Researcher: This site mixes greasy and charged side chains on a helical surface, so a binder has to cover one kind without stranding the other. The target is a RelE/ParE family toxin from an alphaproteobacterial type II toxin-antitoxin system, and the binder is a nanobody, numbered sequentially along its chain.

The target sequence: MAKSRLEWREAARADLLAIVDYISDDNPDAALALLDDVEAKATQLVDNPKMYQAGRVAGTREMLVRKSYIVVYAEDARAVTILRVLHAAQMWPR

The starting nanobody: EVQLVESGGGLVQAGGSLRLSCVASGIISGNHLNAWYRQPPGNERDWVATILGSLTAYADSVKGRFTVSRDNAKNTLYLQMNSLEPEDTATYYCWDKRRKIWGQGTLVTVSS

Modeller: All structures here are computed, and every effect on binding is a model's judgement of the interface, with nothing measured.

Researcher: Tighter or looser binding after N31T in the binder's CDR1 and S54G in its CDR2?

Modeller: Looser, by prediction. N31 lies against the target's P28 and L32 and hydrogen-bonds to its D29, while S54 hydrogen-bonds to its E39. The variant cannot be placed reliably, so the cause is unclear, and both changes are dropped.

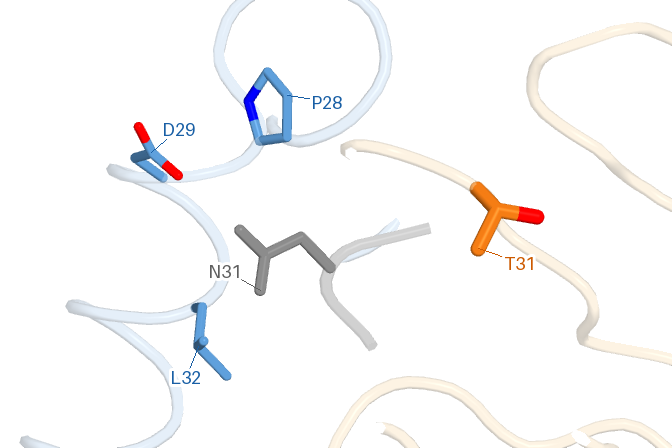
N31T, with the variant laid onto the earlier pose, shows the old side chain in gray, the new in orange and target residues P28, D29 and L32 in blue. Each close-up shows one of several predicted models, with close polar atoms joined by dashes; some don't hold up in repeat predictions, and the text doesn't count them.

Researcher: True or false: G30R in CDR1 with L52F in CDR2 makes a weaker binder.

Modeller: False, it is predicted to be stronger. G30 has no stable contact, whereas R30 rests on the target's L32 and forms a salt bridge with its D36. L52 touches target L17, V20 and D21; F52 covers V20, A31, L32 and L35, a nonpolar patch suited to an aromatic ring. Either change could be responsible, and both carry forward.

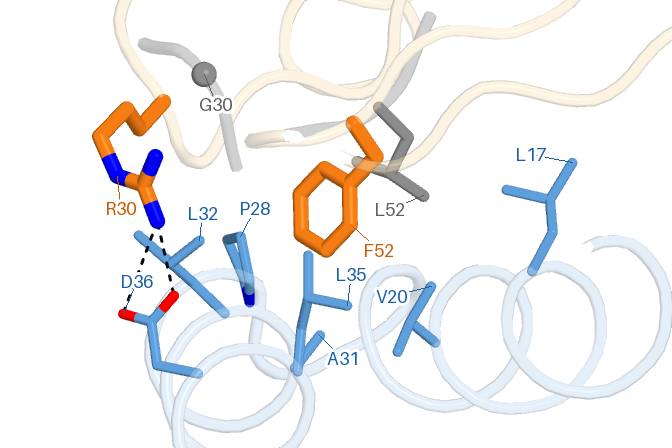
L52F and G30R are shown with target V20, A31, L32, L35 and D36.

Researcher: What happens to affinity with N31W and, in CDR2, L55Y?

Modeller: Predicted affinity falls sharply. The binder's L55 nestles among target R13, L16, L17 and L35, and N31 supplies the hydrogen bond to target D29. Bulky rings may not fit, but no dependable pose emerges to show it. Neither stays.

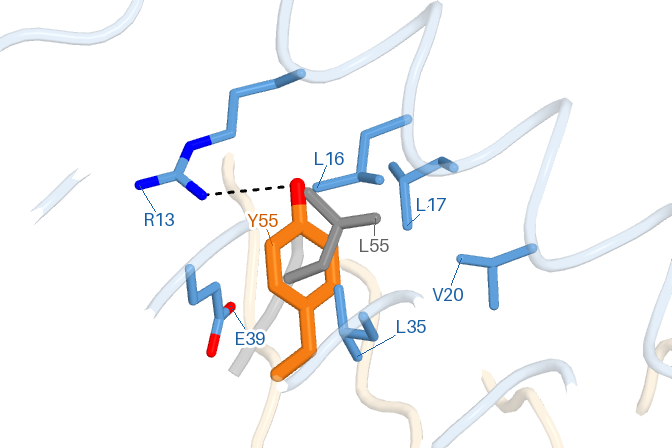
L55Y is shown with target R13, L16, L17 and L35.

Researcher: Would the R30D, N31T variant bind less well than the best design so far?

Modeller: No, about as well in the model. D30 still touches target L32 but gives up the salt bridge to D36. T31 lies against target P28, D29 and L32 without the hydrogen bond. These polar links look dispensable, which casts suspicion on S54G earlier, although that was a different background. The pair is not adopted.

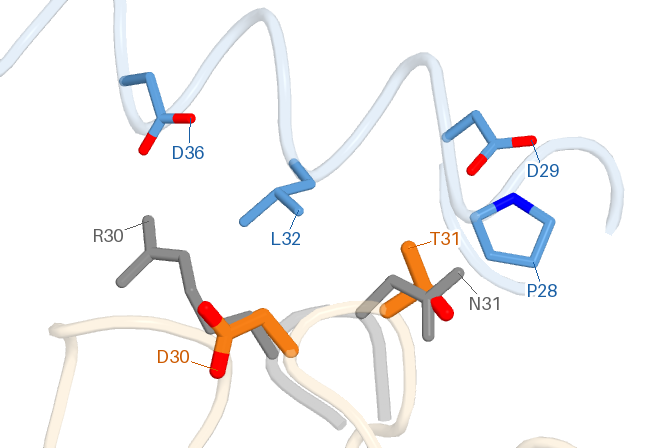
N31T and R30D are shown with target P28, D29, L32 and D36.

Researcher: What happens to binding in the A57L variant, in CDR2?

Modeller: It is predicted to go up. Alanine reaches only the target's L17, while leucine also meets its E10, R13 and A14. The longer side chain probably buries more surface, including the carbon stems of those charged residues. L57 joins the best design so far.

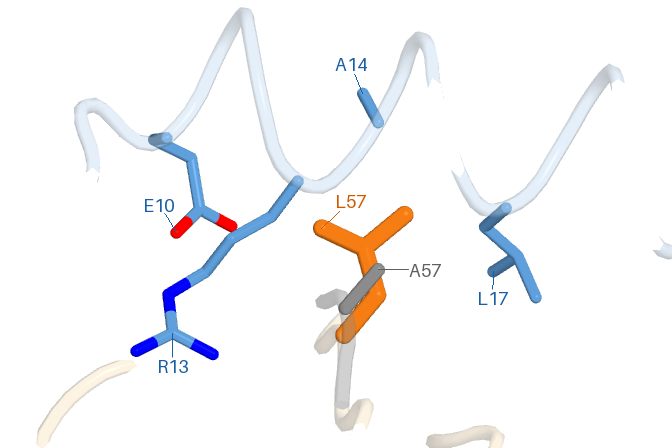
A57L is shown with target E10, R13, A14 and L17.

Researcher: Tighter or looser after L33I, in CDR1?

Modeller: Neither, really, as modelled. Both side chains sit against the target's D21, and they share the same size and nonpolar character. L33 stays.

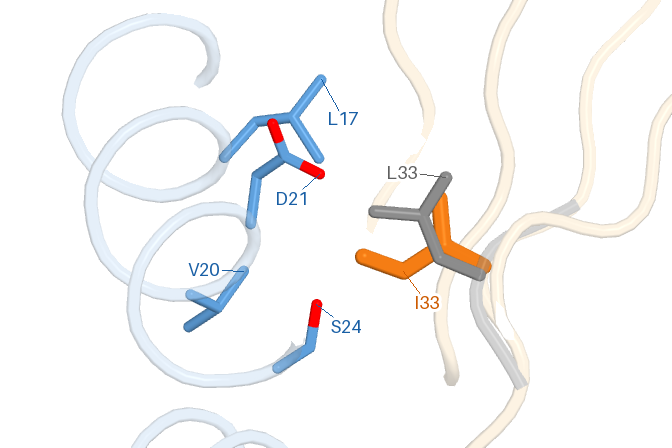
L33I is shown with target D21 and its neighbours L17, V20 and S24.

Researcher: True or false: L33R weakens binding.

Modeller: True, it is predicted to be far weaker. Arginine keeps the contact with target D21 and adds a salt bridge to it, while the binder's L57 loses touch with target E10. The binder's K97 already pairs with D21, so another bulky cation may crowd the spot and cost more to strip of water than it repays. It is dropped.

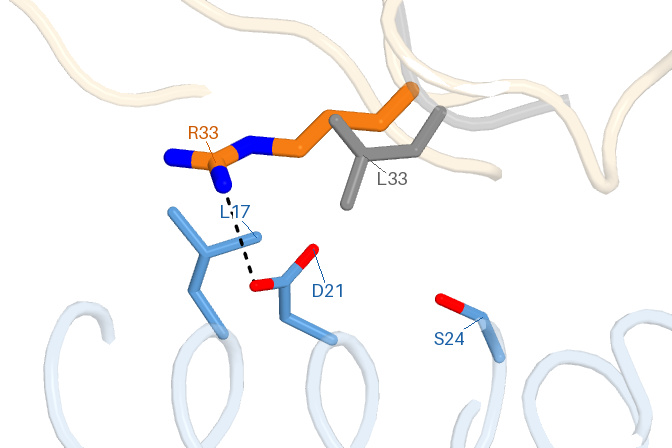
L33R is shown with target L17, D21 and S24.

Researcher: What happens to affinity with F52L and, in CDR3, R98K?

Modeller: Computed affinity falls steeply. Leucine retains target V20 but loses A31, L32 and L35, and K98 lacks arginine's steady contact with target P28. Uncovering the nonpolar patch is a plausible cause, though this variant cannot separate the changes. Neither is kept.

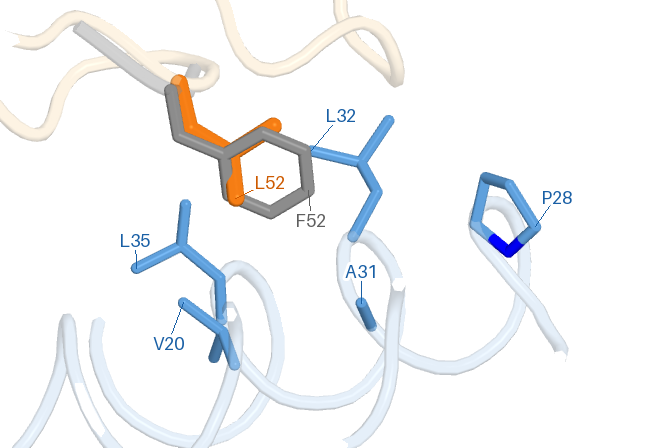
F52L is shown with target V20, A31, L32 and L35.

Researcher: Would G53M in CDR2 with K97Y in CDR3 bind less well?

Modeller: Yes, far less well, the model predicts. G53 only grazes target L35, whereas methionine reaches P28 and L32. Tyrosine lies on target L17 and D21 but cannot reproduce K97's salt bridges to D21 and D25. The pose shifts, and the binder's R30 and N31 lose their polar links. The lost charge or the added bulk could be responsible, and both changes are discarded.

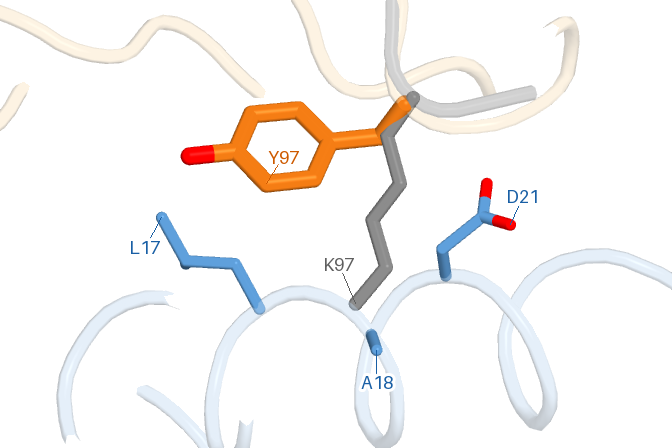
K97Y is shown with target L17, A18 and D21, the old binder laid onto the new pose.

Researcher: What happens to binding with N34M in CDR1 and L57V?

Modeller: It likely goes up, according to the prediction. Neither N34 nor M34 has a stable target contact, and V57 keeps target R13 and L17 while giving up E10 and A14. The contacts don't explain the gain. Both changes carry forward.

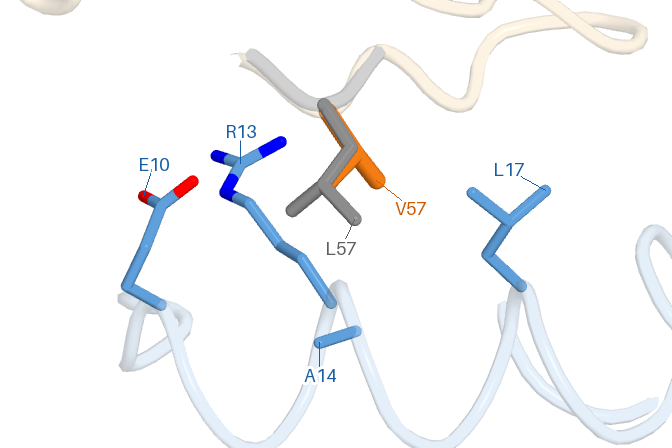
L57V is shown with target E10, R13, A14 and L17.

Researcher: Tighter or looser after R98K alone?

Modeller: Neither, by prediction. Here lysine rests on target P28 just as arginine does. That points to F52L as the likelier cause of the earlier drop, when the two came together. R98 stays.

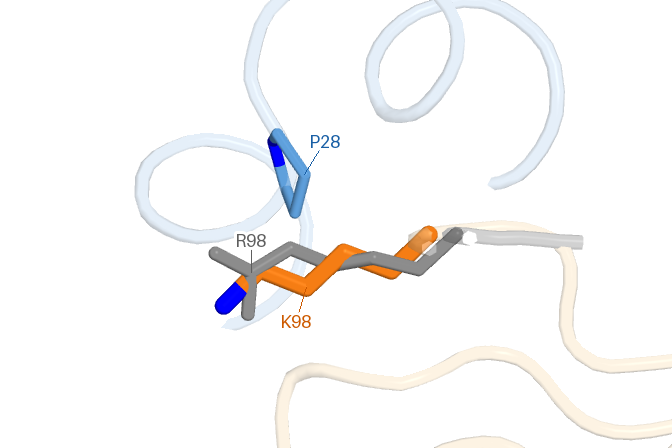
R98K is shown with target P28.

Researcher: True or false: T50A with L55I, both in CDR2, weakens binding.

Modeller: True, in the model. T50 sits against the target's L17, which alanine scarcely reaches. I55 keeps target R13, L16 and L35 but also loses L17. The binder's V57 picks up target A14, yet thinner cover over L17 may matter more. Both are dropped.

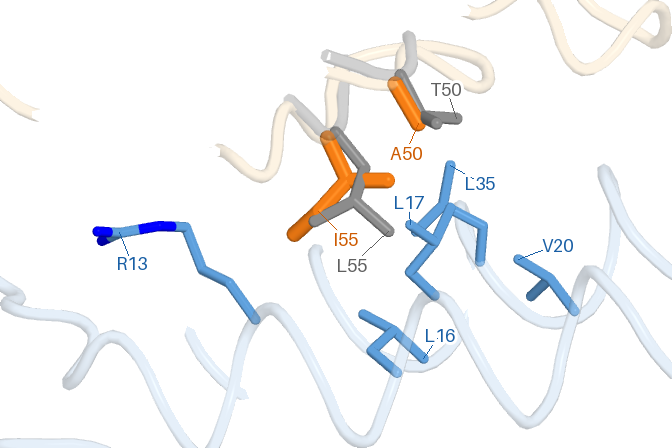
L55I and T50A are shown with target R13, L16, L17 and L35.

Researcher: What happens to affinity with L33T and F52L?

Modeller: Predicted affinity drops a long way. T33 hydrogen-bonds to target D21, but the pose moves and the binder's K97 loses its bond to D21's backbone. L52 touches target L17 and V20, leaving A31 and L32. This again suggests the ring matters, though threonine may share the blame. Neither stays.

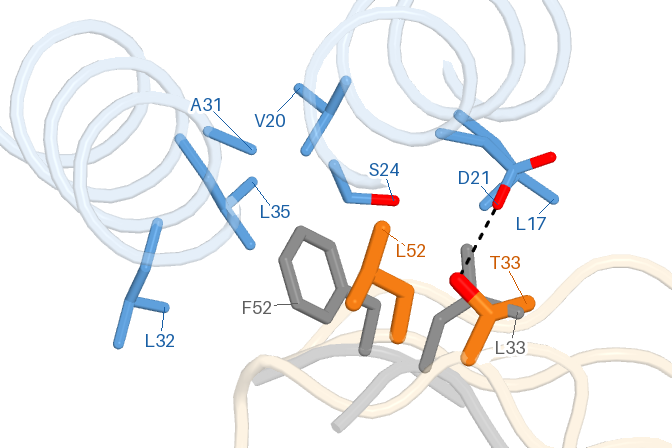
F52L and L33T are shown with target L17, V20, D21, A31 and L32.

Researcher: Would the V57E variant bind less well than the best design so far?

Modeller: Yes, it is expected to. Glutamate touches target R13 and L17, as valine does, but forms no salt bridge, and the binder's L55 loses R13. An unpaired charge beside a leucine is probably costly. V57 remains.

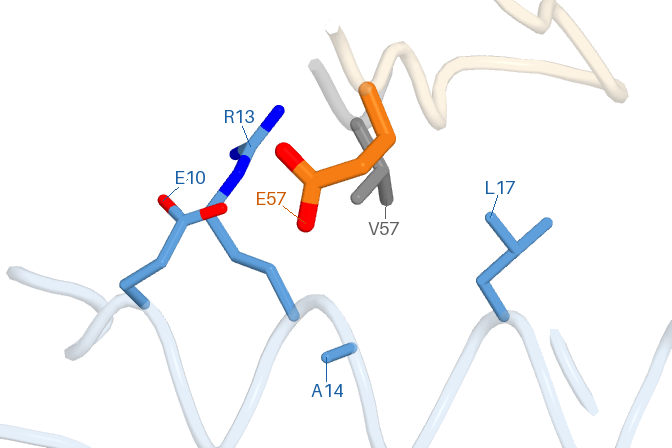
V57E is shown with target E10, R13, A14 and L17.

Researcher: What happens to binding with L33R and K97H?

Modeller: It likely goes far down, as computed. R33 again forms a salt bridge with target D21. Histidine keeps just a hydrogen bond to target D25, replacing lysine's network with D21, S24 and D25. Arginine evidently does not stand in for that lysine, but since L33R does poorly alone, histidine's share is unknown. Both are discarded.

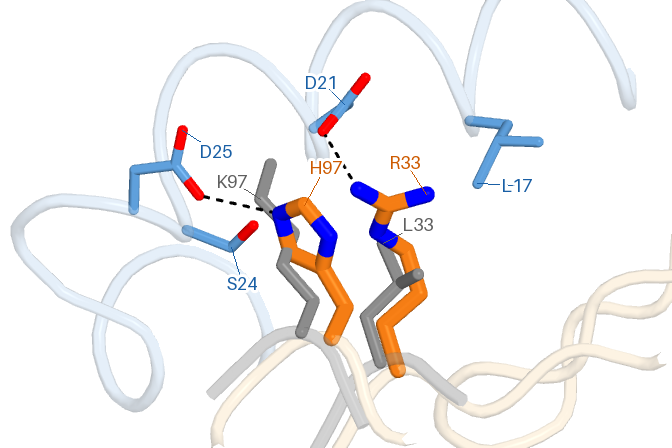
K97H and L33R are shown with target D21, S24 and D25.

Researcher: Tighter or looser after L55E and T56D, in CDR2?

Modeller: Much looser, by prediction. E55 gains a salt bridge to target R13 but loses L16 and brings its charge beside L17, L35 and the similarly charged E39. T56 only brushes target R13, and D56 has no stable contact. The binder's T50 and V57 also lose contacts. Acid probably suits this greasy spot poorly, and neither change is kept.

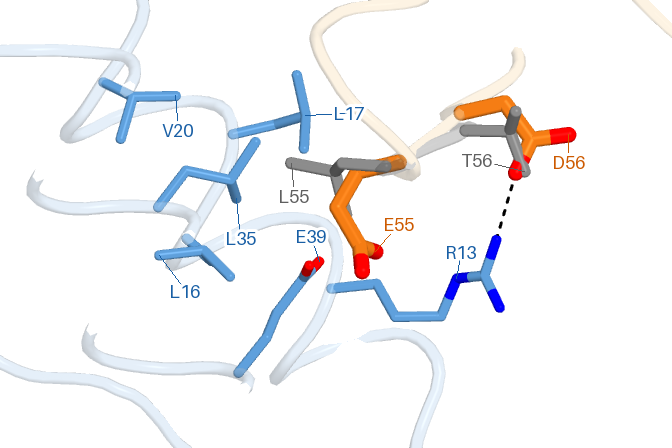
L55E and T56D are shown with target R13, L16, L17, L35 and E39.

Researcher: True or false: R30N with N31T makes a weaker binder.

Modeller: False; predicted binding barely shifts. N30 stays on target L32 without the salt bridge to D36, and T31 touches target P28 and D29 without the hydrogen bond. This edge again looks tolerant, and the best design so far stands.

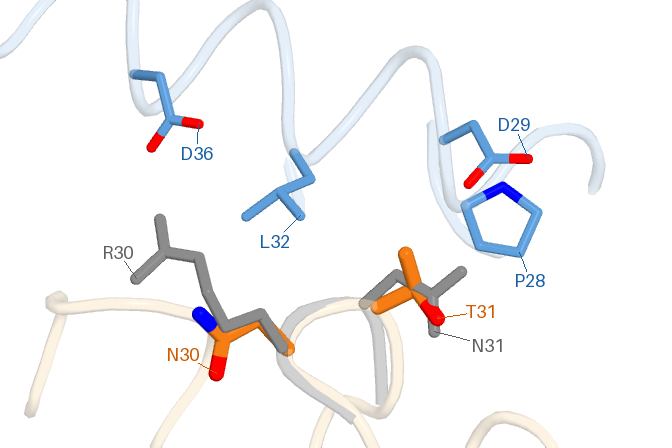
N31T and R30N are shown with target P28, D29, L32 and D36.

Researcher: Which design comes out best overall?

Modeller: The one carrying G30R, N34M, L52F and A57V. Its interface is confidently modelled, and it is predicted to bind far better than the start.

Its sequence: EVQLVESGGGLVQAGGSLRLSCVASGIISRNHLMAWYRQPPGNERDWVATIFGSLTVYADSVKGRFTVSRDNAKNTLYLQMNSLEPEDTATYYCWDKRRKIWGQGTLVTVSS

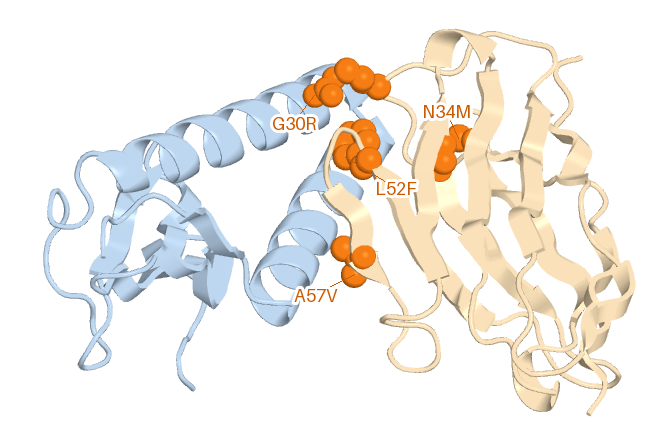
The final complex shows the target in pale blue and the binder in pale orange, with side chains that differ from the start as orange spheres.

Researcher: So what does this target want from a binder?

Modeller: The predictions favor a nonpolar CDR2 over the target's leucine-rich face: the binder's F52 on target V20, A31 and L32, its L55 among L16, L17 and L35, and its T50 and a valine or leucine at 57 on L17. Beside that, they favor binder K97 paired with target D21 and D25, and leucine or isoleucine at binder position 33. Several of these preferences rest on paired changes.

The binder's S54 and K63 retain links to target E39 and E10, though neither is tested alone. Binder positions 30, 31 and 98 tolerate some variation, and M34 accompanies a gain without a stable contact.

The predictions argue against shrinking the binder's F52, replacing K97, putting arginine at 33, placing acids at 55 or 57, or combining large rings at 31 and 55. A new salt bridge alone is no assurance of better predicted binding.